The surface that this minibinder covers on its target, an SMI1/KNR4 family protein, combines an aspartate-rich loop with hydrophobic side chains from a helix and neighboring loops. The 75-residue binder meets it with its second and third helices.

Target sequence: MSGGIQWLVEQDDWRHGMVFARGISPEELGLRMGGVRGSITSPITDAEAWNMVLDLATDDDDVVRVGAHGGWSFAVEYGLGDGAGRLADISRSGVEAVHLDPSVDHPPATFSYARDGVNVCSFGIGEEVWRWGDQPDLLLPELVAAGVLHSDGEYARPEDESYRDRDRHTLATIETRFGLFLPRDALENERLPAFVTRGQGRG

Starting design: MSEVEKIKEELKEYEKYEEIFTESLKYIYGRALEQLAKVLAAEEPSENDLKFLRMLAKSFRKAARRQMEEMEAAQ

Predicted starting complex, target first:
């Protein structure tokens, strides 16, 4: 299965944060992700981006690769990314932004949506009963229709469904709601320009 | 000394501080130890497994520095 975002659940280690933005170019997205102005590379592969992030002089800096598909700009995060902490700022000036954080370091994986500088809706994938943001129930009707939640916001199905299958229902809901399509080949086999991004720390 | 051995010694040194880790730092520490064990058990660990170990070590160091900075700022 390629095309949408559901293949992310099927990755053995799910190692990438994903930021999608509508209303800005891939280069502007990279800059909003903390990319250094003028540092955009020629296009590089996924493997080259992993080598790049692992060879950086400081552990605080990371790498993003940027591209566009289906009316969205996207950024692939290499390393312990800061996309969640930047998402409201990324969405400034009327931009819509979605972050899928695989949370290799702080489960669960997290969905976040921001628009026009506001964190609108977030929840853990697999923990959808806990929702937050300005409109935490934005996707509740779609999660209900997908069989993930009851209309009261509690889980709809008993535990005979695997966690992986439940997560796929949630990801399919997000994919459909926002029209998010990132072909696996674009992530893994194609060359995309990259930025070194500065960490969001005290700097 | 190999990079794997350097990571092994680094993670072992942190063992005595685990009780004061935040929950997030404990989680990434555990992930790094798990991957280290996988790499050490393999006769020939794959390039991808080695890169993942390096990434987990990098992520752990970044998270540990963030915890130290938060503790200093609270003083």
């Amino acid at each position: 299965m390629s095309g949408g975002i559901q293949w992310l659940v099927e990755q053995d280690d799910w190692r990438h944060g994903m930021v999608f933005a509508r209303g800005i170019s891939p280069e502007e997205l990279g800059l909003r992700m903390g990319g250094v102005r003028g540092s955009i590379t020629s296009p590089i592969t996924d493997a080259e981006a992993w080598n790049m992030v692992l060879d950086l002089a400081t552990d605080d800096d990371d790498v993003v690769r940027v591209g566009a598909h289906g009316g969205w700009s996207f950024a692939v995060e290499y390393g312990l990314g800061d996309g969640a902490g930047r998402l409201a700022d990324i969405s400034r000036s009327g931009v819509e932004a979605v972050h899928l954080d695989p949370s290799v370091d702080h489960p669960p994986a997290t969905f976040s949506y921001a628009r026009d500088g506001v964190n609108v809706c977030s929840f853990g994938i697999g923990e959808e009963v806990w929702r937050w943001g300005d409109q935490p129930d934005l996707l509740l009707p779609e999660l209900v229709a997908a069989g993930v939640l009851h209309s009261d916001g509690e889980y709809a199905r008993p535990e005979d469904e695997s966690y992986r299958d439940r997560d796929r229902h949630t990801l399919a809901t997000i994919e459909t709601r926002f029209g998010l399509f990132l072909p696996r080949d674009a992530l893994e086999n194609e060359r995309l320009p990259a930025f070194v991004t500065r960490g969001q720390g005290r700097g | 000394m190999s990079e794997v051995e350097k990571i092994k010694e680094e993670l072992k040194e942190y063992e005595k501080y685990e009780e004061i880790f935040t929950e997030s730092l404990k989680y990434i520490y555990g992930r790094a130890l798990e991957q280290l064990a996988k790499v050490l058990a393999a006769e020939e660990p794959s390039e991808n497994d080695l890169k993942f170990l390096r990434m987990l070590a990098k992520s752990f160091r970044k998270a540990a520095r963030r915890q130290m900075e938060e503790m200093e700022a609270a003083q």

All structures here are computed, and the effects on binding are predictions that no experiment has checked. Each candidate is made from, and compared with, the incumbent, the best design so far. Residues belong to the binder unless marked as the target's.

## Candidate 1

Q: What does p.Met55Phe do in helix 3?

A: It brings a predicted gain and becomes the incumbent. Met55 lies against target Trp50 and Gly79; phenylalanine keeps both and also reaches target Arg15 and Val104. The broad ring probably fills this largely nonpolar site more completely.

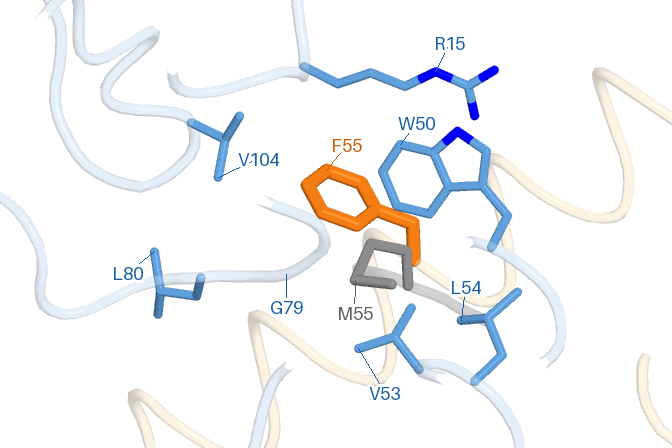
The p.Met55Phe site, with the old side chain gray, the new one orange, and target residues, including Trp50 and Val104, blue. These views use one predicted model apiece and draw its polar contacts as dashes; the text goes by what most predictions agree on, which may be fewer bonds.

## Candidate 2

Q: How does p.Lys58Ala/p.Arg66Val fare in helix 3?

A: It ranks far worse, with no reliable placement on the target. Lys58 had hydrogen-bonded to the backbone of target Asp59 and Asp61 and paired with target Asp62, while Arg66 paired with target Asp82. Removing both positive charges plausibly weakens attraction, though their shares cannot be separated.

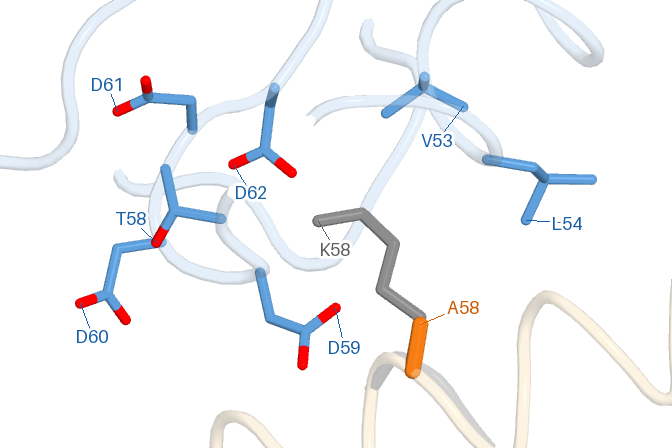
The p.Lys58Ala mutation, overlaid on the incumbent's pose, beside target Asp59, Asp61 and Asp62.

## Candidate 3

Q: What follows from p.Arg61Pro in helix 3?

A: A large loss is predicted, and the binding arrangement becomes uncertain. Arg61 had formed a salt bridge with target Asp59. Proline removes the charge and, lacking a backbone amide hydrogen, may also distort the helix.

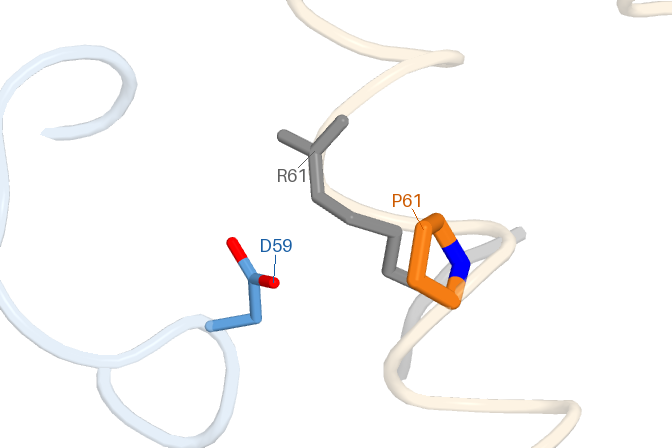
The p.Arg61Pro mutation, superimposed on the incumbent's pose, near target Asp59.

## Candidate 4

Q: Where does p.Arg54Met, in helix 3, rank?

A: It ranks far worse and cannot be docked with confidence. Arg54 had rested against target Leu54, hydrogen-bonded to its backbone and paired with target Asp55. Methionine offers a long nonpolar chain, so the missing polar interactions are the likely cause.

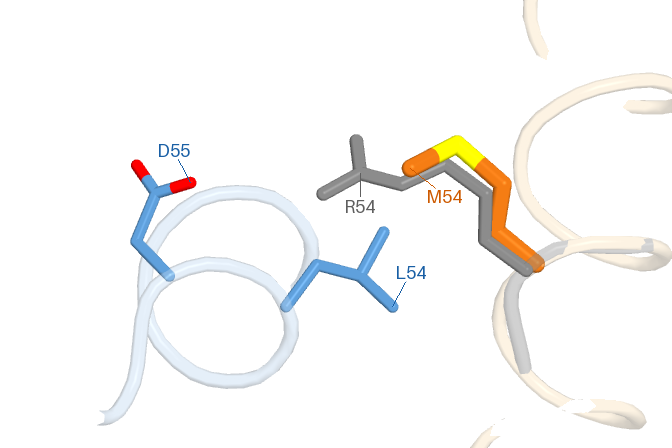
The p.Arg54Met site with target Leu54 and Asp55.

## Candidate 5

Q: What is expected of p.Phe52Ser/p.Ser59Phe in helix 3?

A: The pair is expected to hurt greatly. Position 52 trades packing against target Asp13 and Arg15 for a hydrogen bond to the latter. Ser59 only grazed the target, whereas Phe59 presses on target Gly79, Leu80 and Val104, and Phe55 loses that valine. Lost packing, crowding or both could be responsible.

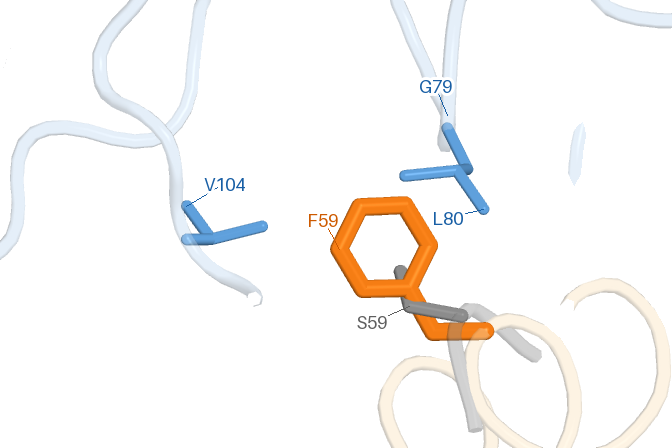
The p.Ser59Phe site with target Gly79, Leu80 and Val104.

## Candidate 6

Q: How does p.Ser24Ala/p.Ser59Gly, spanning helices 2 and 3, compare?

A: By the model, it is far less likely to bind, and no dependable complex emerges. Alanine lacks the hydroxyl with which Ser24 can bond to the backbone of target Asp105. Ser59 made little contact, but glycine there may loosen helix 3.

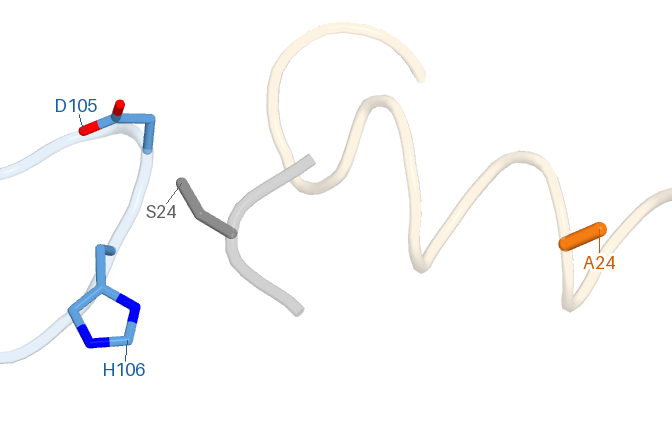
The p.Ser24Ala mutation, overlaid on the incumbent's pose, near target Asp105 and His106.

## Candidate 7

Q: What effect has p.Arg65His, late in helix 3?

A: It is predicted to be damaging. Arg65 forms a salt bridge with target Asp60, which the shorter, mostly neutral histidine scarcely reaches. Arg31 and Lys62 also lose hydrogen bonds to the target's backbone. Reach and charge both appear useful here.

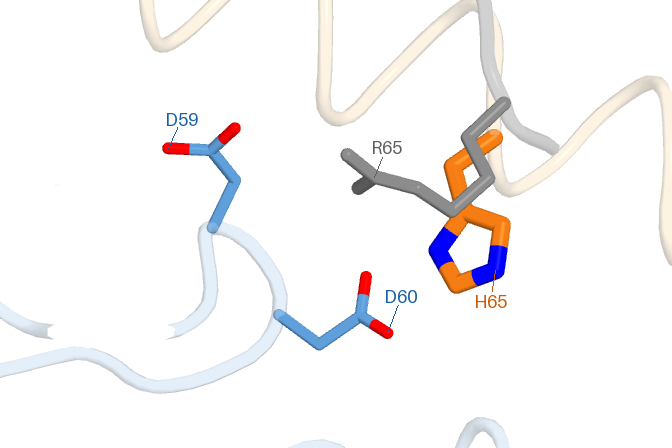
The p.Arg65His site with target Asp59 and Asp60.

## Candidate 8

Q: What happens with p.Ser24Gln/p.Arg65Val?

A: The predicted loss is large, leaving the binder's position unresolved. Glutamine may be too long for the place where Ser24 meets target Asp105 and His106, and valine cannot pair with target Asp60 as Arg65 did. Neither mutation is tested alone.

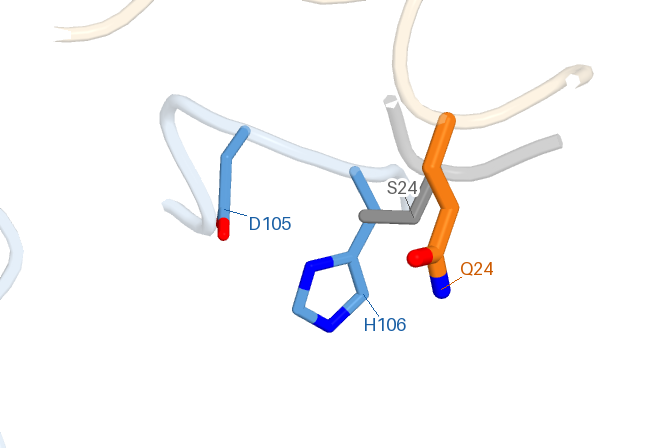
The p.Ser24Gln site with target Asp105 and His106.

## Candidate 9

Q: How does p.Lys51Ile/p.Lys62Arg fare in helix 3?

A: It ranks better, and both mutations are carried forward. Position 51 gives up a hydrogen bond to target Asn51 and contact with target Leu54 to settle against target Trp50. Arg62 keeps the salt bridge to target Asp62 and switches another from target Asp82 to Asp60, a switch Arg66 also makes. Nonpolar packing, arginine's broader charged group or both may explain the gain.

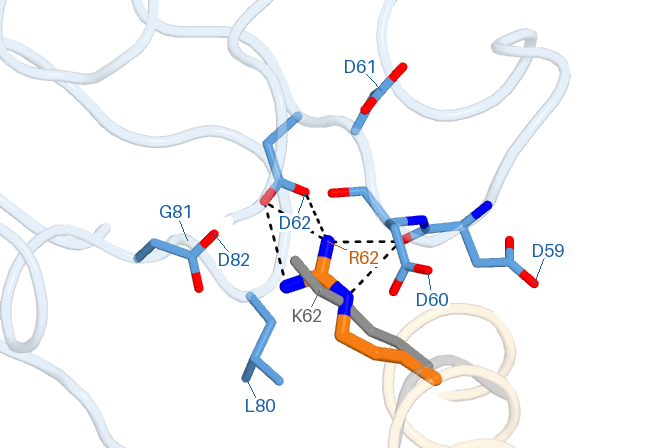
The p.Lys62Arg site with target Asp60, Asp62 and Leu80.

## Candidate 10

Q: What does p.Arg61His do?

A: It is expected to hurt. Arginine's packing and salt bridge with target Asp59 dwindle to a glancing contact. Arg65 picks up a bridge to that aspartate, apparently without making up the difference.

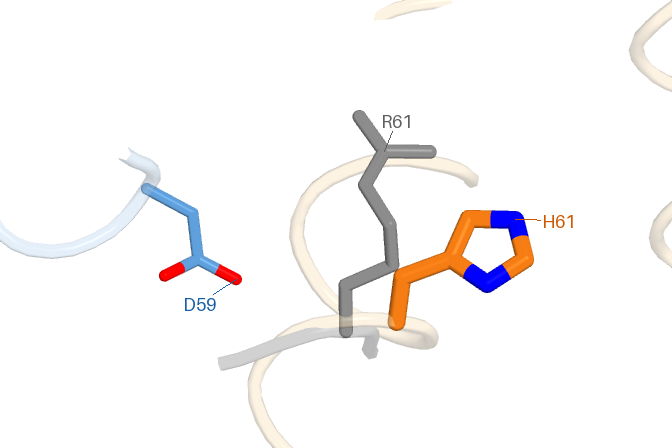
The p.Arg61His site with target Asp59.

## Candidate 11

Q: Where does p.Glu47His/p.Arg66Met, in helix 3, rank?

A: It ranks about level, so the incumbent stays. Glu47 only brushed target Asn51, Arg66 paired with target Asp60, and neither replacement holds a lasting contact. The salt bridge from position 66 therefore seems dispensable.

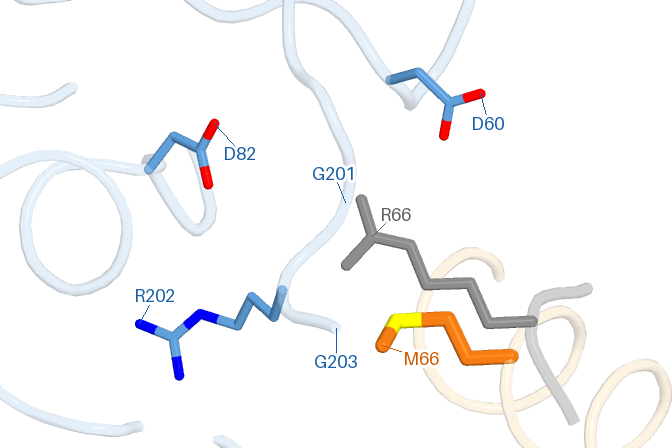
The p.Arg66Met site with target Asp60, Asp82 and Arg202.

## Candidate 12

Q: What is expected of p.Arg66Lys?

A: It is predicted to be tolerated, with no clear change, and is not adopted. Lysine retains the charge but loses the salt bridge to target Asp60, as does Arg62. Other basic residues along the helix may supply enough attraction.

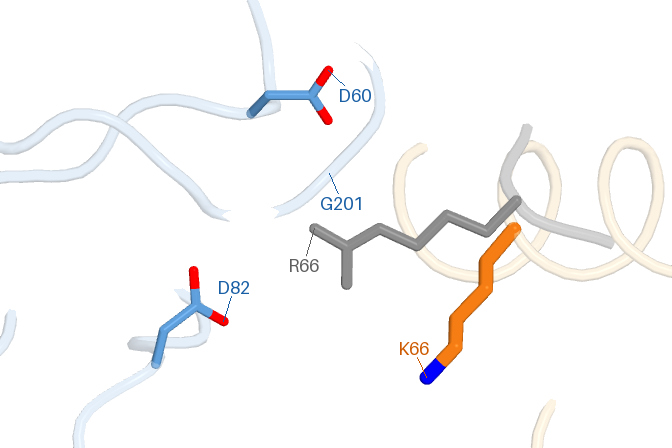
The p.Arg66Lys site with target Asp60 and Asp82.

## Candidate 13

Q: How does p.Asn48Tyr/p.Arg66Asn, in helix 3, compare?

A: It ranks far worse. Tyr48 preserves hydrogen bonds to target Asp13 and Arg15 and adds packing on the latter, while positions 66 and 62 lose their bridges to target Asp60. Those bridges were lost harmlessly before, so the contacts do not readily explain this result.

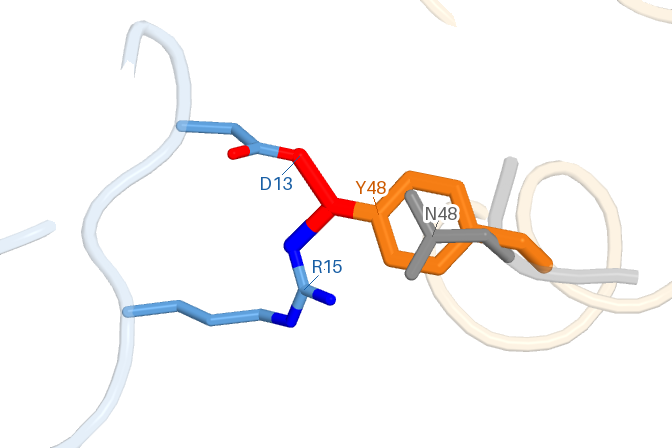
The p.Asn48Tyr site with target Asp13 and Arg15.

## Candidate 14

Q: What follows from p.Glu47Ser?

A: Predicted binding is essentially unchanged, and the incumbent remains. A marginal contact with target Asn51 disappears, consistent with position 47 lying at the interface's edge.

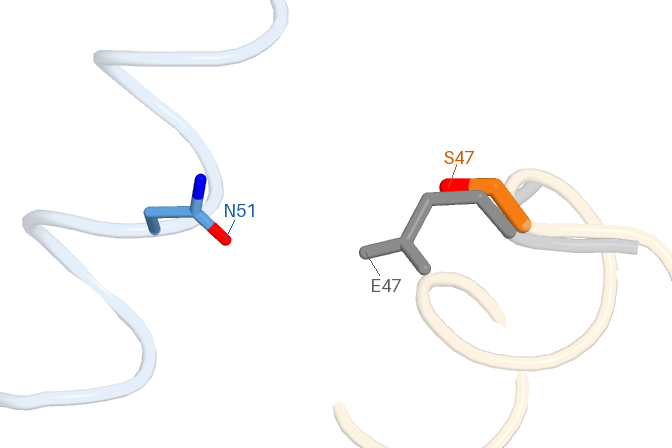
The p.Glu47Ser site with target Asn51.

## Candidate 15

Q: What happens with p.Tyr27Trp/p.Lys58Arg, in helices 2 and 3?

A: The pair is predicted to be neutral and is not kept. Like tyrosine, Trp27 lies against target Asp105 and Pro107, though it meets target Val104 through a backbone hydrogen bond instead of packing. Arg58 retains lysine's backbone bonds and its salt bridge to target Asp62. Similar chemistry seems to do similar work.

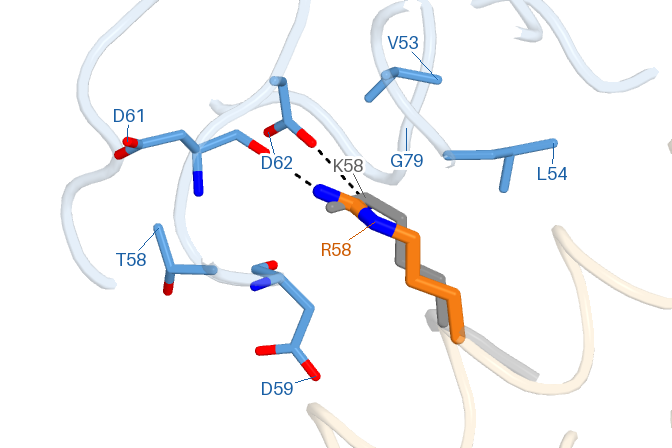
The p.Lys58Arg site with target Asp59, Asp61 and Asp62.

## Candidate 16

Q: What effect has p.Asn48Asp/p.Ala63Leu in helix 3?

A: It is predicted to be advantageous and becomes the incumbent. Asp48 replaces hydrogen bonds with a salt bridge to target Arg15, although it sits near the like charge of target Asp13. Leu63 reaches target Leu80 and Asp105, where alanine made no consistent contact. Either charge pairing or added packing could drive the gain.

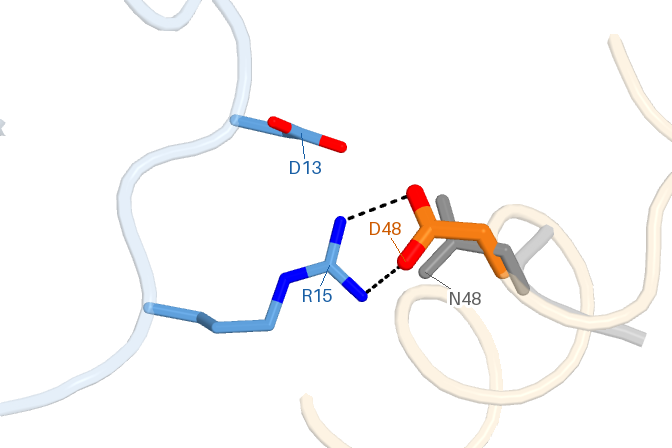
The p.Asn48Asp site with target Asp13 and Arg15.

## What the target wants

The best design overall is candidate 16, carrying p.Asn48Asp/p.Lys51Ile/p.Met55Phe/p.Lys62Arg/p.Ala63Leu. It ranks far better than the start, with a confidently modeled interface.

Final design: MSEVEKIKEELKEYEKYEEIFTESLKYIYGRALEQLAKVLAAEEPSEDDLIFLRFLAKSFRRLARRQMEEMEAAQ

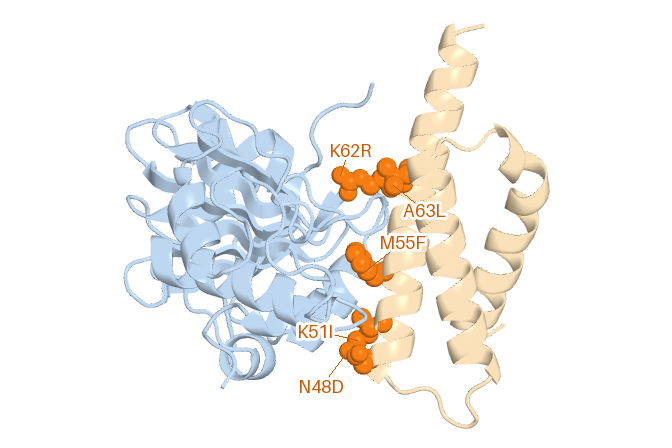
The final complex, with the target pale blue, the binder pale orange and side chains that differ from the start as orange spheres.

The predictions favor long, positively charged side chains at binder positions 54, 58, 61, 62 and 65, facing target Asp55, Asp59, Asp60 and Asp62. They also favor nonpolar packing: Phe55 between target Trp50 and Val104, Phe52 against target Arg15, and an aromatic residue at 27 beside Ile28 on the target's Val104 loop, where the small, polar Ser24 adds a hydrogen bond. Ile51 with Arg62, and Asp48 with Leu63, are supported as pairs. Positions 47 and 66 accept some substitutions.

The predictions argue against methionine at 54, proline at 61 and histidine at 61 or 65, each of which replaces an arginine paired with a target aspartate. Replacing Ser24, Phe52 or Ser59, removing the charge at 58, or placing tyrosine at 48 also looks risky, although that evidence comes only from paired mutations.